# Binding the UPF0235 protein EDD80_10818

Let's begin with the surface our minibinder covered: a patch of strands and loops on the bacterial UPF0235 protein EDD80_10818, dotted with arginines and lysines. Every structure and outcome I'll describe was computed, and none came from an assay.

The target: MIQPHAEGVILFLHIQPGASTTEVAGLYGDSLKIRVHAPPVDGKANKALLDFLTKLFDVPRSRVQLLKGETGRKKSVLIRGISLPAAKAVLPEK

The starting binder, 87 residues long: SLPSEADIEDFLNNLNELVAKLRKNPELAKYEDLIEQVASMNEKDYSPGLEFMADDILDAIESGEKSPEEIIAMIKQFLKAAAEAAQ

Modelled complex:
């Protein structure tokens, strides 16, 4: 669900769009499942996801970058300027 | 562990989205029998993991990374898994 990166960490995510709330919903294999309150259309779910992650990790929006999964439900996101231990402390235990 | 209400809701939402996307895609819509089998499922058909299998099919359709034939094979595996869990 999370790997170190030279600039921070990479999250591996599995997105459930169309949810009533945006929330961390636990684990799916080695991915973090996130429910997103946005329709699965035209990048709206992606924007809602990245906005949610900025709040969850308490980092500026400029430090959150979608790396893979512009389309589809499996995504990877780079969070810059955070250590692996600090990022793990935010996430649910496996 | 035991399924949560939210997990079952995710499963049902994924079923509805899958039927809608299959019917919208000309290369997939012709598989009417398979689509109807998916459309006939409900909460009584849920078992842990099925929501993720349905999600993987949706990801394949939405990402465009799989051929129609591969997507149909995934649907057949999903229906087989659901039938086996009911036994």
């Amino acid at each position: 669900m999370i790997q170190p990166h030279a600039e921070g960490v990479i999250l591996f995510l599995h997105i459930q769009p169309g949810a009533s709330t945006t929330e961390v919903a636990g684990l799916y294999g080695d991915s973090l499942k996130i429910r997103v309150h946005a329709p699965p259309v035209d990048g709206k779910a992606n924007k809602a996801l990245l906005d949610f992650l900025t709040k969850l990790f308490d980092v500026p929006r400029s430090r959150v970058q979608l790396l893979k999964g512009e389309t589809g439900r499996k995504k990877s996101v780079l969070i810059r300027g955070i250590s692996l231990p600090a990022a793990k402390a935010v996430l649910p235990e496996k | 562990s035991l399924p949560s209400e939210a997990d079952i809701e995710d499963f049902l939402n994924n079923l509805n989205e899958l039927v809608a996307k299959l019917r919208k895609n000309p290369e997939l819509a012709k598989y009417e029998d398979l689509i109807e089998q998916v459309a006939s499922m409900n909460e009584k058909d849920y078992s842990p993991g099925l929501e993720f299998m349905a999600d993987d099919i949706l990801d394949a359709i939405e990402s465009g990374e799989k051929s129609p034939e591969e997507i149909i094979a995934m649907i057949k595996q999903f229906l087989k898994a659901a039938a086996e869990a009911a036994q």

The binder presented its first helix to target Q16, K33 and R35, and its third to target H14, Y28 and K74. Both helices reached target R73. Mutations are always in the binder, and each mutant was built from, and compared with, the best design so far, which I'll call the incumbent.

## 1. D10Y, D55E and E62A

With D10Y, D55E and E62A, predicted affinity fell steeply. Binder D10 had formed salt bridges with target K33 and R35, while binder D55 and E62 had both paired with target R73. The mutant found no reliable pose, and we couldn't apportion the blame.

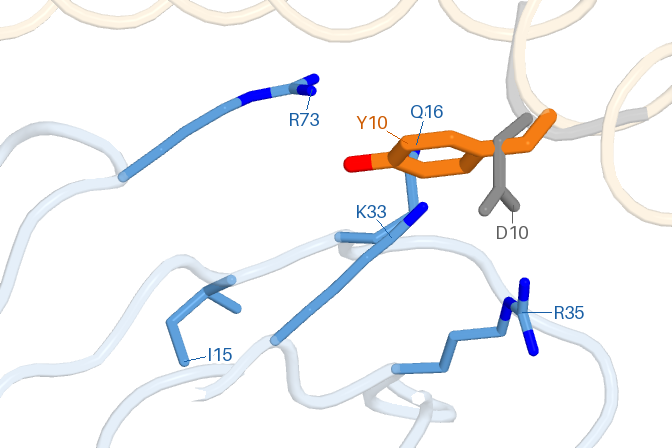
D10Y overlaid on the earlier pose near target Q16, K33 and R35, with the old side chain gray, the new orange and the target blue. Here and below, any dashes link polar atoms that lie close in one sampled model; the text goes by what most predictions agree on, which may be fewer bonds.

## 2. N13S

If I had to sum up the prediction for N13S in a word, it'd be neutral. The first-helix asparagine had only grazed target Q16, and serine grazed Q16 and P17, so little seemed at stake. We kept the starting design.

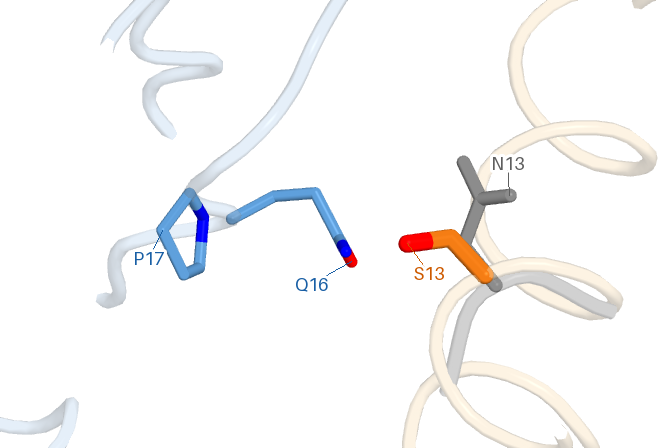
N13S beside target Q16 and P17.

## 3. D10Y

D10Y alone sent predicted affinity sharply down. The aspartate had rested against target Q16 and R35 and bridged K33 and R35; with tyrosine, no dependable pose emerged. A bulky, neutral ring presumably couldn't replace a compact carboxylate between two positive charges.

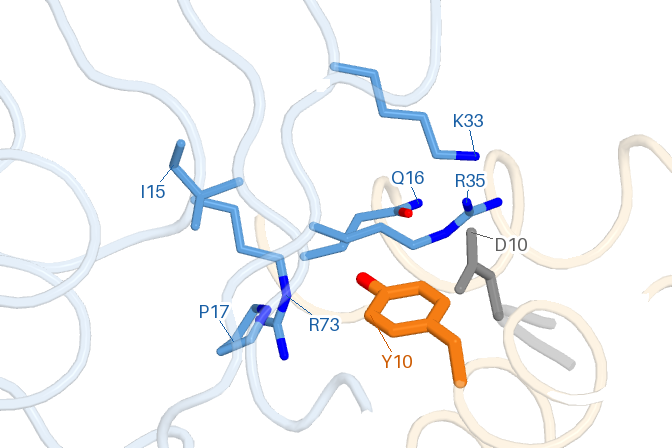
D10Y among target Q16, K33, R35 and R73.

## 4. A6Y and N13L

A6Y and N13L left modelled binding about where it was. Alanine had brushed target R35; tyrosine leaned against it and hydrogen-bonded to target E23. Leucine made only glancing contacts. Binder E9 hydrogen-bonded to target S20 and took over binder D7's salt bridge to R35, so gains and losses may have cancelled. The incumbent stayed.

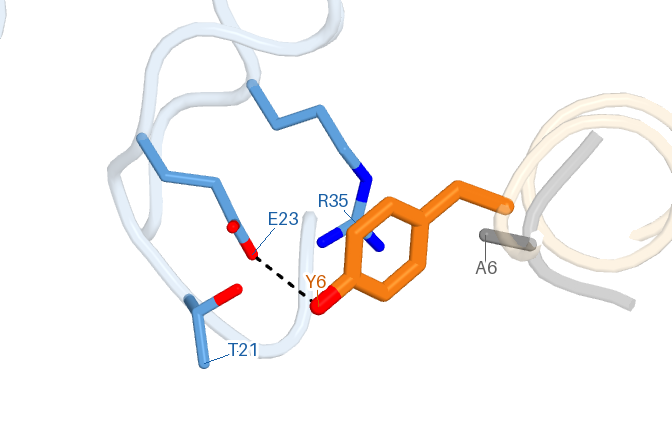
A6Y beside target T21, E23 and R35.

## 5. S63D

We altered the binder by S63D, and its predicted grip was essentially unchanged. Serine had skimmed target T71 and G72, whereas aspartate found no lasting partner. Binder E9 gained a hydrogen bond to target S20, while binder L58 and E62 let go of target R73 and binder D59 lost its bond to the target K74 backbone. Those losses cost surprisingly little, but the mutation wasn't retained.

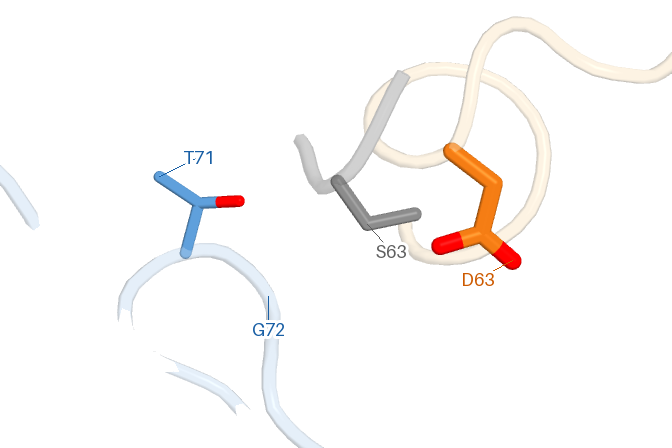
S63D beside target T71 and G72.

## 6. D59Y

The D59Y mutant's computed affinity decreased drastically. This third-helix aspartate had hydrogen-bonded to the backbone of target R73 and K74, and tyrosine yielded no trustworthy pose. Backbone amides make good partners for a carboxylate, a role the ring probably couldn't fill.

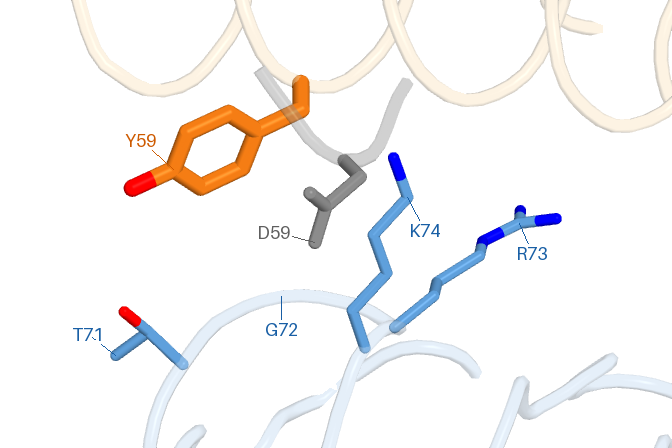
D59Y at target T71, G72, R73 and K74.

## 7. N13L, E17D and S63T

My word for N13L, E17D and S63T, as predicted, would be better. Binder E17 had hardly reached target P40 and R73, but the shorter aspartate formed a salt bridge with R73. Leucine and threonine remained peripheral. The bridge was the likeliest explanation, though never tested alone. All three mutations entered the new incumbent.

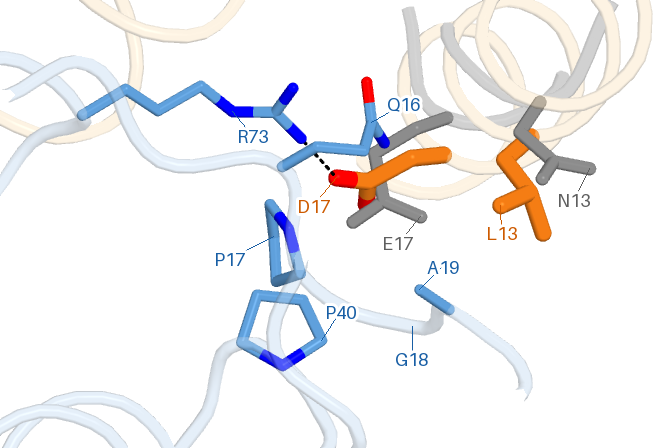
N13L and E17D near target Q16, P17, G18, A19, P40 and R73.

## 8. D59E

D59E moved predicted affinity up. In the incumbent, aspartate lay against target K74 and bonded to the R73 backbone. Glutamate, one carbon longer, bonded to the backbone of both and also nestled against target G72, suggesting that reach mattered. Binder E51 picked up target Y28 and K33, although binder F52 lost a backbone hydrogen bond to Y28 and binder K21 came near the like-charged R73. We carried D59E forward.

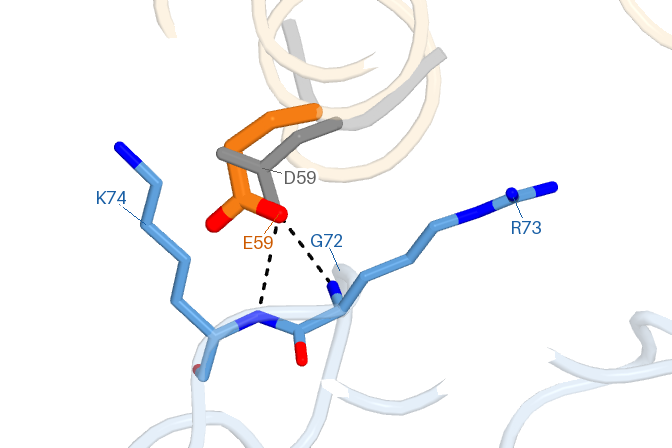
D59E against target G72, R73 and K74.

## 9. L13N, K21M and E59D

L13N, K21M and E59D greatly weakened modelled binding. Binder position 13 stayed marginal, and methionine removed the positive charge near target R73 without making a contact. Aspartate gave up target G72 and the K74 backbone bond, while binder E51 lost its partners and binder D55 its bond to target Y28. That fitted a preference for glutamate at 59, without isolating it.

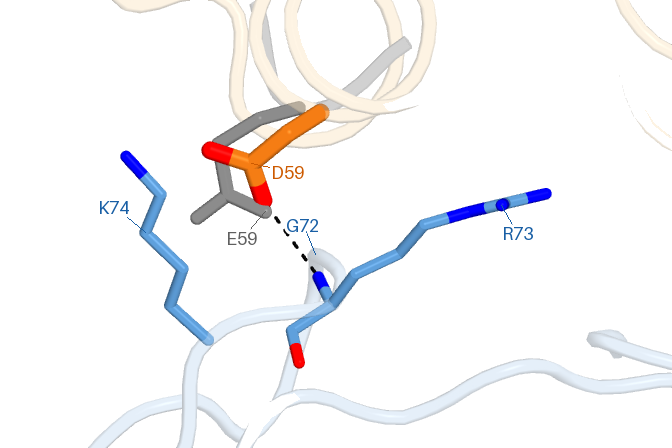
E59D against target G72, R73 and K74.

## 10. D17Q and D55A

We introduced D17Q and D55A, and the predicted grip loosened severely. Binder D17 had paired with target R73, and binder D55 had hydrogen-bonded to target H14 and Y28. No convincing pose remained; losing either carboxylate could have been responsible.

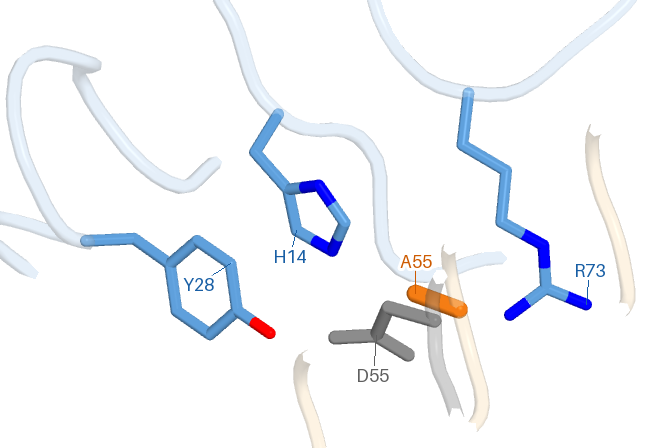
D55A overlaid on the earlier pose near target H14, Y28 and R73.

## 11. L13W, K21Q and E62P

With L13W, K21Q and E62P, expected affinity dropped a long way. Tryptophan settled onto target P17, G18 and P40, where leucine had made little contact. Glutamine touched nothing steadily, and proline surrendered binder E62's salt bridge to target R73. Binder E51 also lost target K33, and binder E59 lost target G72. Proline may have distorted the third helix, outweighing the added packing.

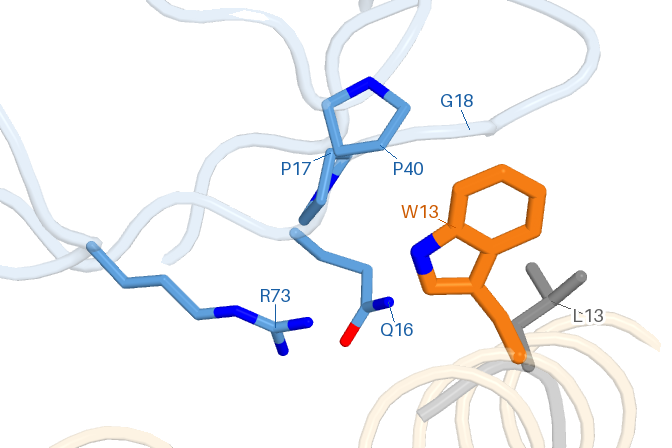
L13W near target Q16, P17, G18, P40 and R73.

## 12. N14W, E51M and E62D

I'd sum up the prediction for N14W, E51M and E62D as much worse. Binder N14 had hydrogen-bonded to target Q16 and R73, while binder E51 and E62 had paired with target K33 and R73, respectively. No reliable pose emerged. Tryptophan may have crowded a polar site, but I couldn't separate the three effects.

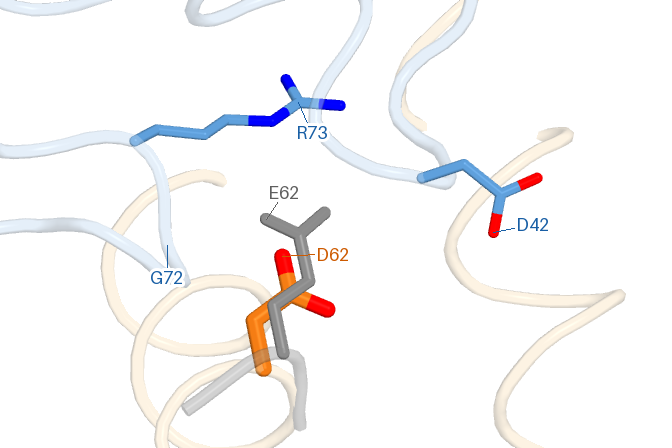
E62D near target D42, G72 and R73.

## 13. F52Y, E59N and E62S

F52Y, E59N and E62S sent computed affinity far down. Binder F52 had rested on target Y28, and the two glutamates had held the target's G72–K74 stretch. The mutant had no dependable pose, plausibly because two negative charges vanished beside a positive patch.

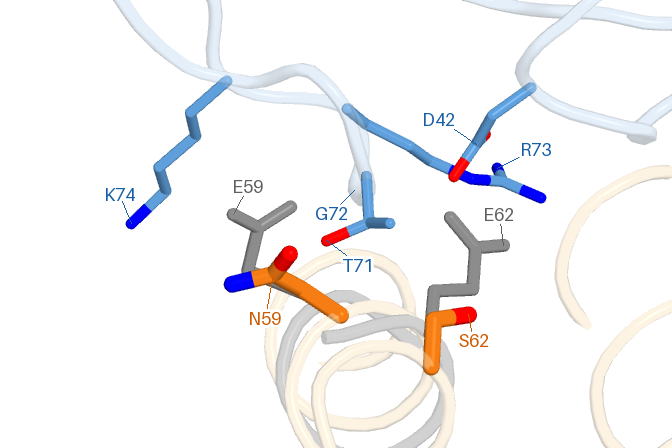
E59N and E62S overlaid on the earlier pose near target G72, R73 and K74.

## 14. N14Q and D56M

N14Q and D56M weakened predicted binding substantially. Glutamine only brushed target Q16 and R73, where asparagine had made hydrogen bonds, so the longer amide apparently fitted poorly. Methionine lost the aspartate's salt bridge to target K74. Binder L13 gained packing on target G18, but binder E51 and D55 lost contacts with target Y28. Either mutation could have driven the decline.

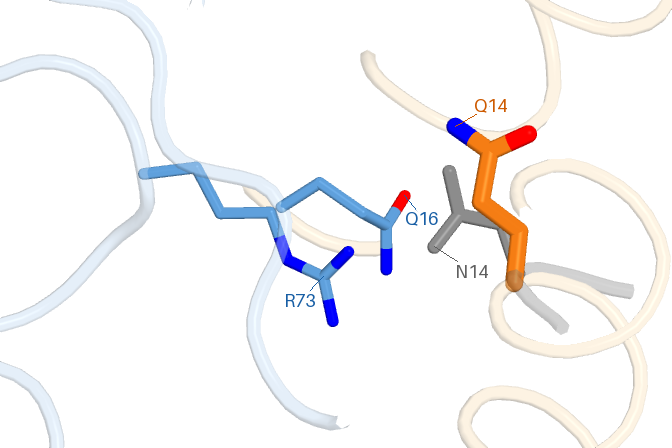
N14Q beside target Q16 and R73.

## 15. A6V, E59K and E62R

We made A6V, E59K and E62R, and the modelled grip slackened dramatically. Alanine had merely skimmed target R35, but the other two mutations reversed charges facing target R73 and K74. Repulsion was a plausible cause, though there was no trustworthy pose to inspect.

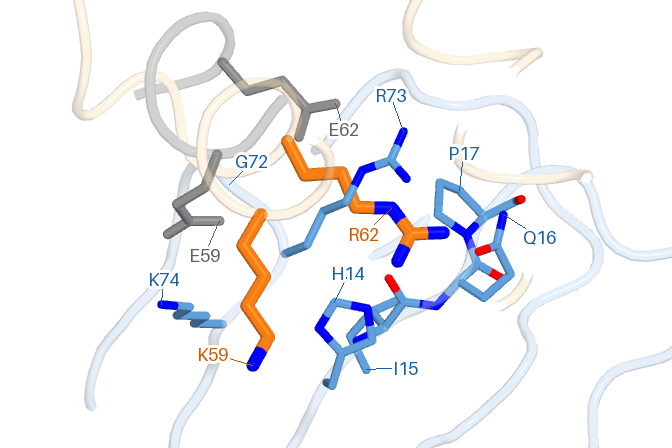
E59K and E62R overlaid on the earlier pose near target G72, R73 and K74.

## 16. E36Q and E51G

With E36Q and E51G, predicted affinity increased. Binder position 36, on the second helix, had no steady contact before or after. Glycine gave up binder E51's salt bridge to target K33 and scarcely touched target Y28. The contacts didn't explain this gain. Both mutations joined the incumbent.

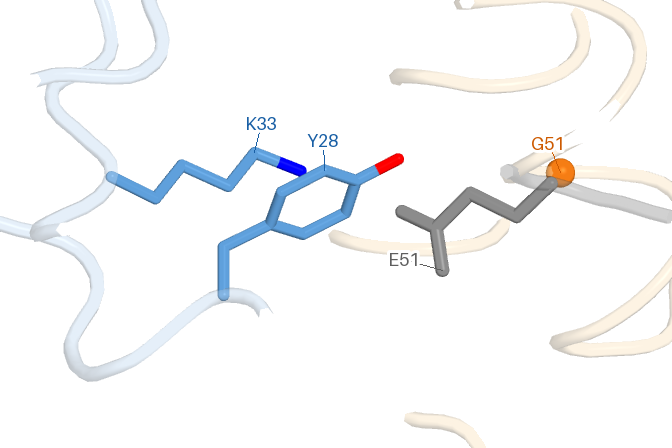
E51G near target Y28 and K33.

## 17. F52H and E62K

My verdict on F52H and E62K, as computed, would be far worse. Histidine put a polar ring where phenylalanine had met target Y28, and lysine replaced an acidic partner of target R73. No convincing pose survived, and either change might explain why.

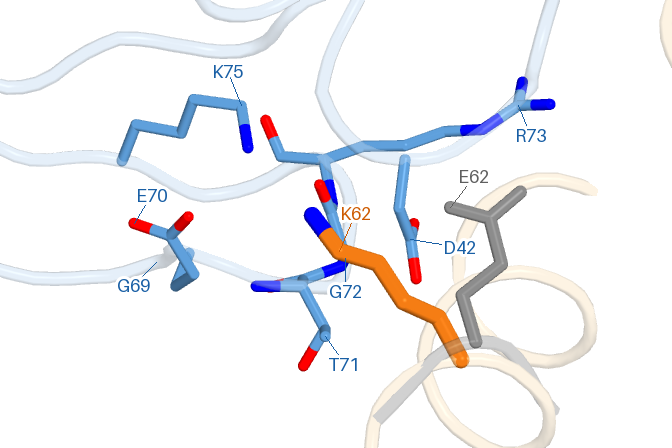
E62K overlaid on the earlier pose near target G72, R73 and K75.

## What this target wanted

The best design was mutant 16, carrying N13L, E17D, E36Q, E51G, D59E and S63T. Its predicted binding was far better than the starting binder's, and its interface was modelled with confidence.

Its sequence: SLPSEADIEDFLLNLNDLVAKLRKNPELAKYEDLIQQVASMNEKDYSPGLGFMADDILEAIETGEKSPEEIIAMIKQFLKAAAEAAQ

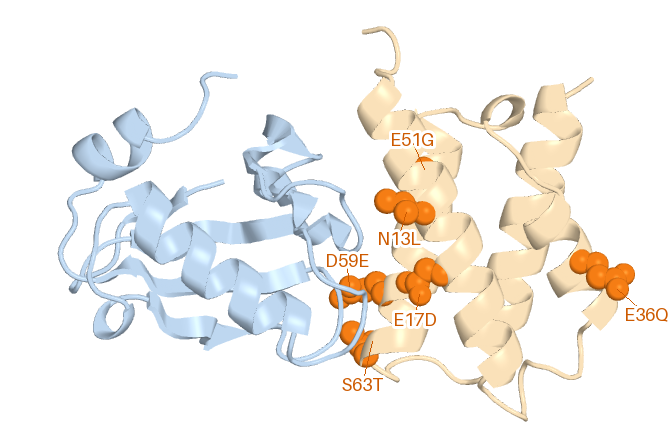
The final complex, with the target pale blue, the binder pale orange and side chains that differ from the start as orange spheres.

So, what did the predictions favor? Chiefly, well-placed carboxylates. On the first helix, binder D10 paired with target K33 and R35, supported by binder D7 at R35, and binder D17 paired with target R73. Binder N14 offered a short amide to target Q16 and R73.

On the third helix, binder D55 hydrogen-bonded to target H14 and Y28, binder E59 reached the backbone of target R73 and K74, and binder E62 paired with R73. Binder F52 and L58 supplied hydrophobic packing against target Y28 and R73, respectively.

The clearest single-mutation lessons were to prefer glutamate at binder position 59 and avoid tyrosine at 10 or 59. Combined mutants also argued, less directly, against replacing N14, D55 or E62, or adding positive charge opposite target R73 and K74. Binder positions 6, 13 and 63 tolerated some variety, and position 51 needed no salt bridge.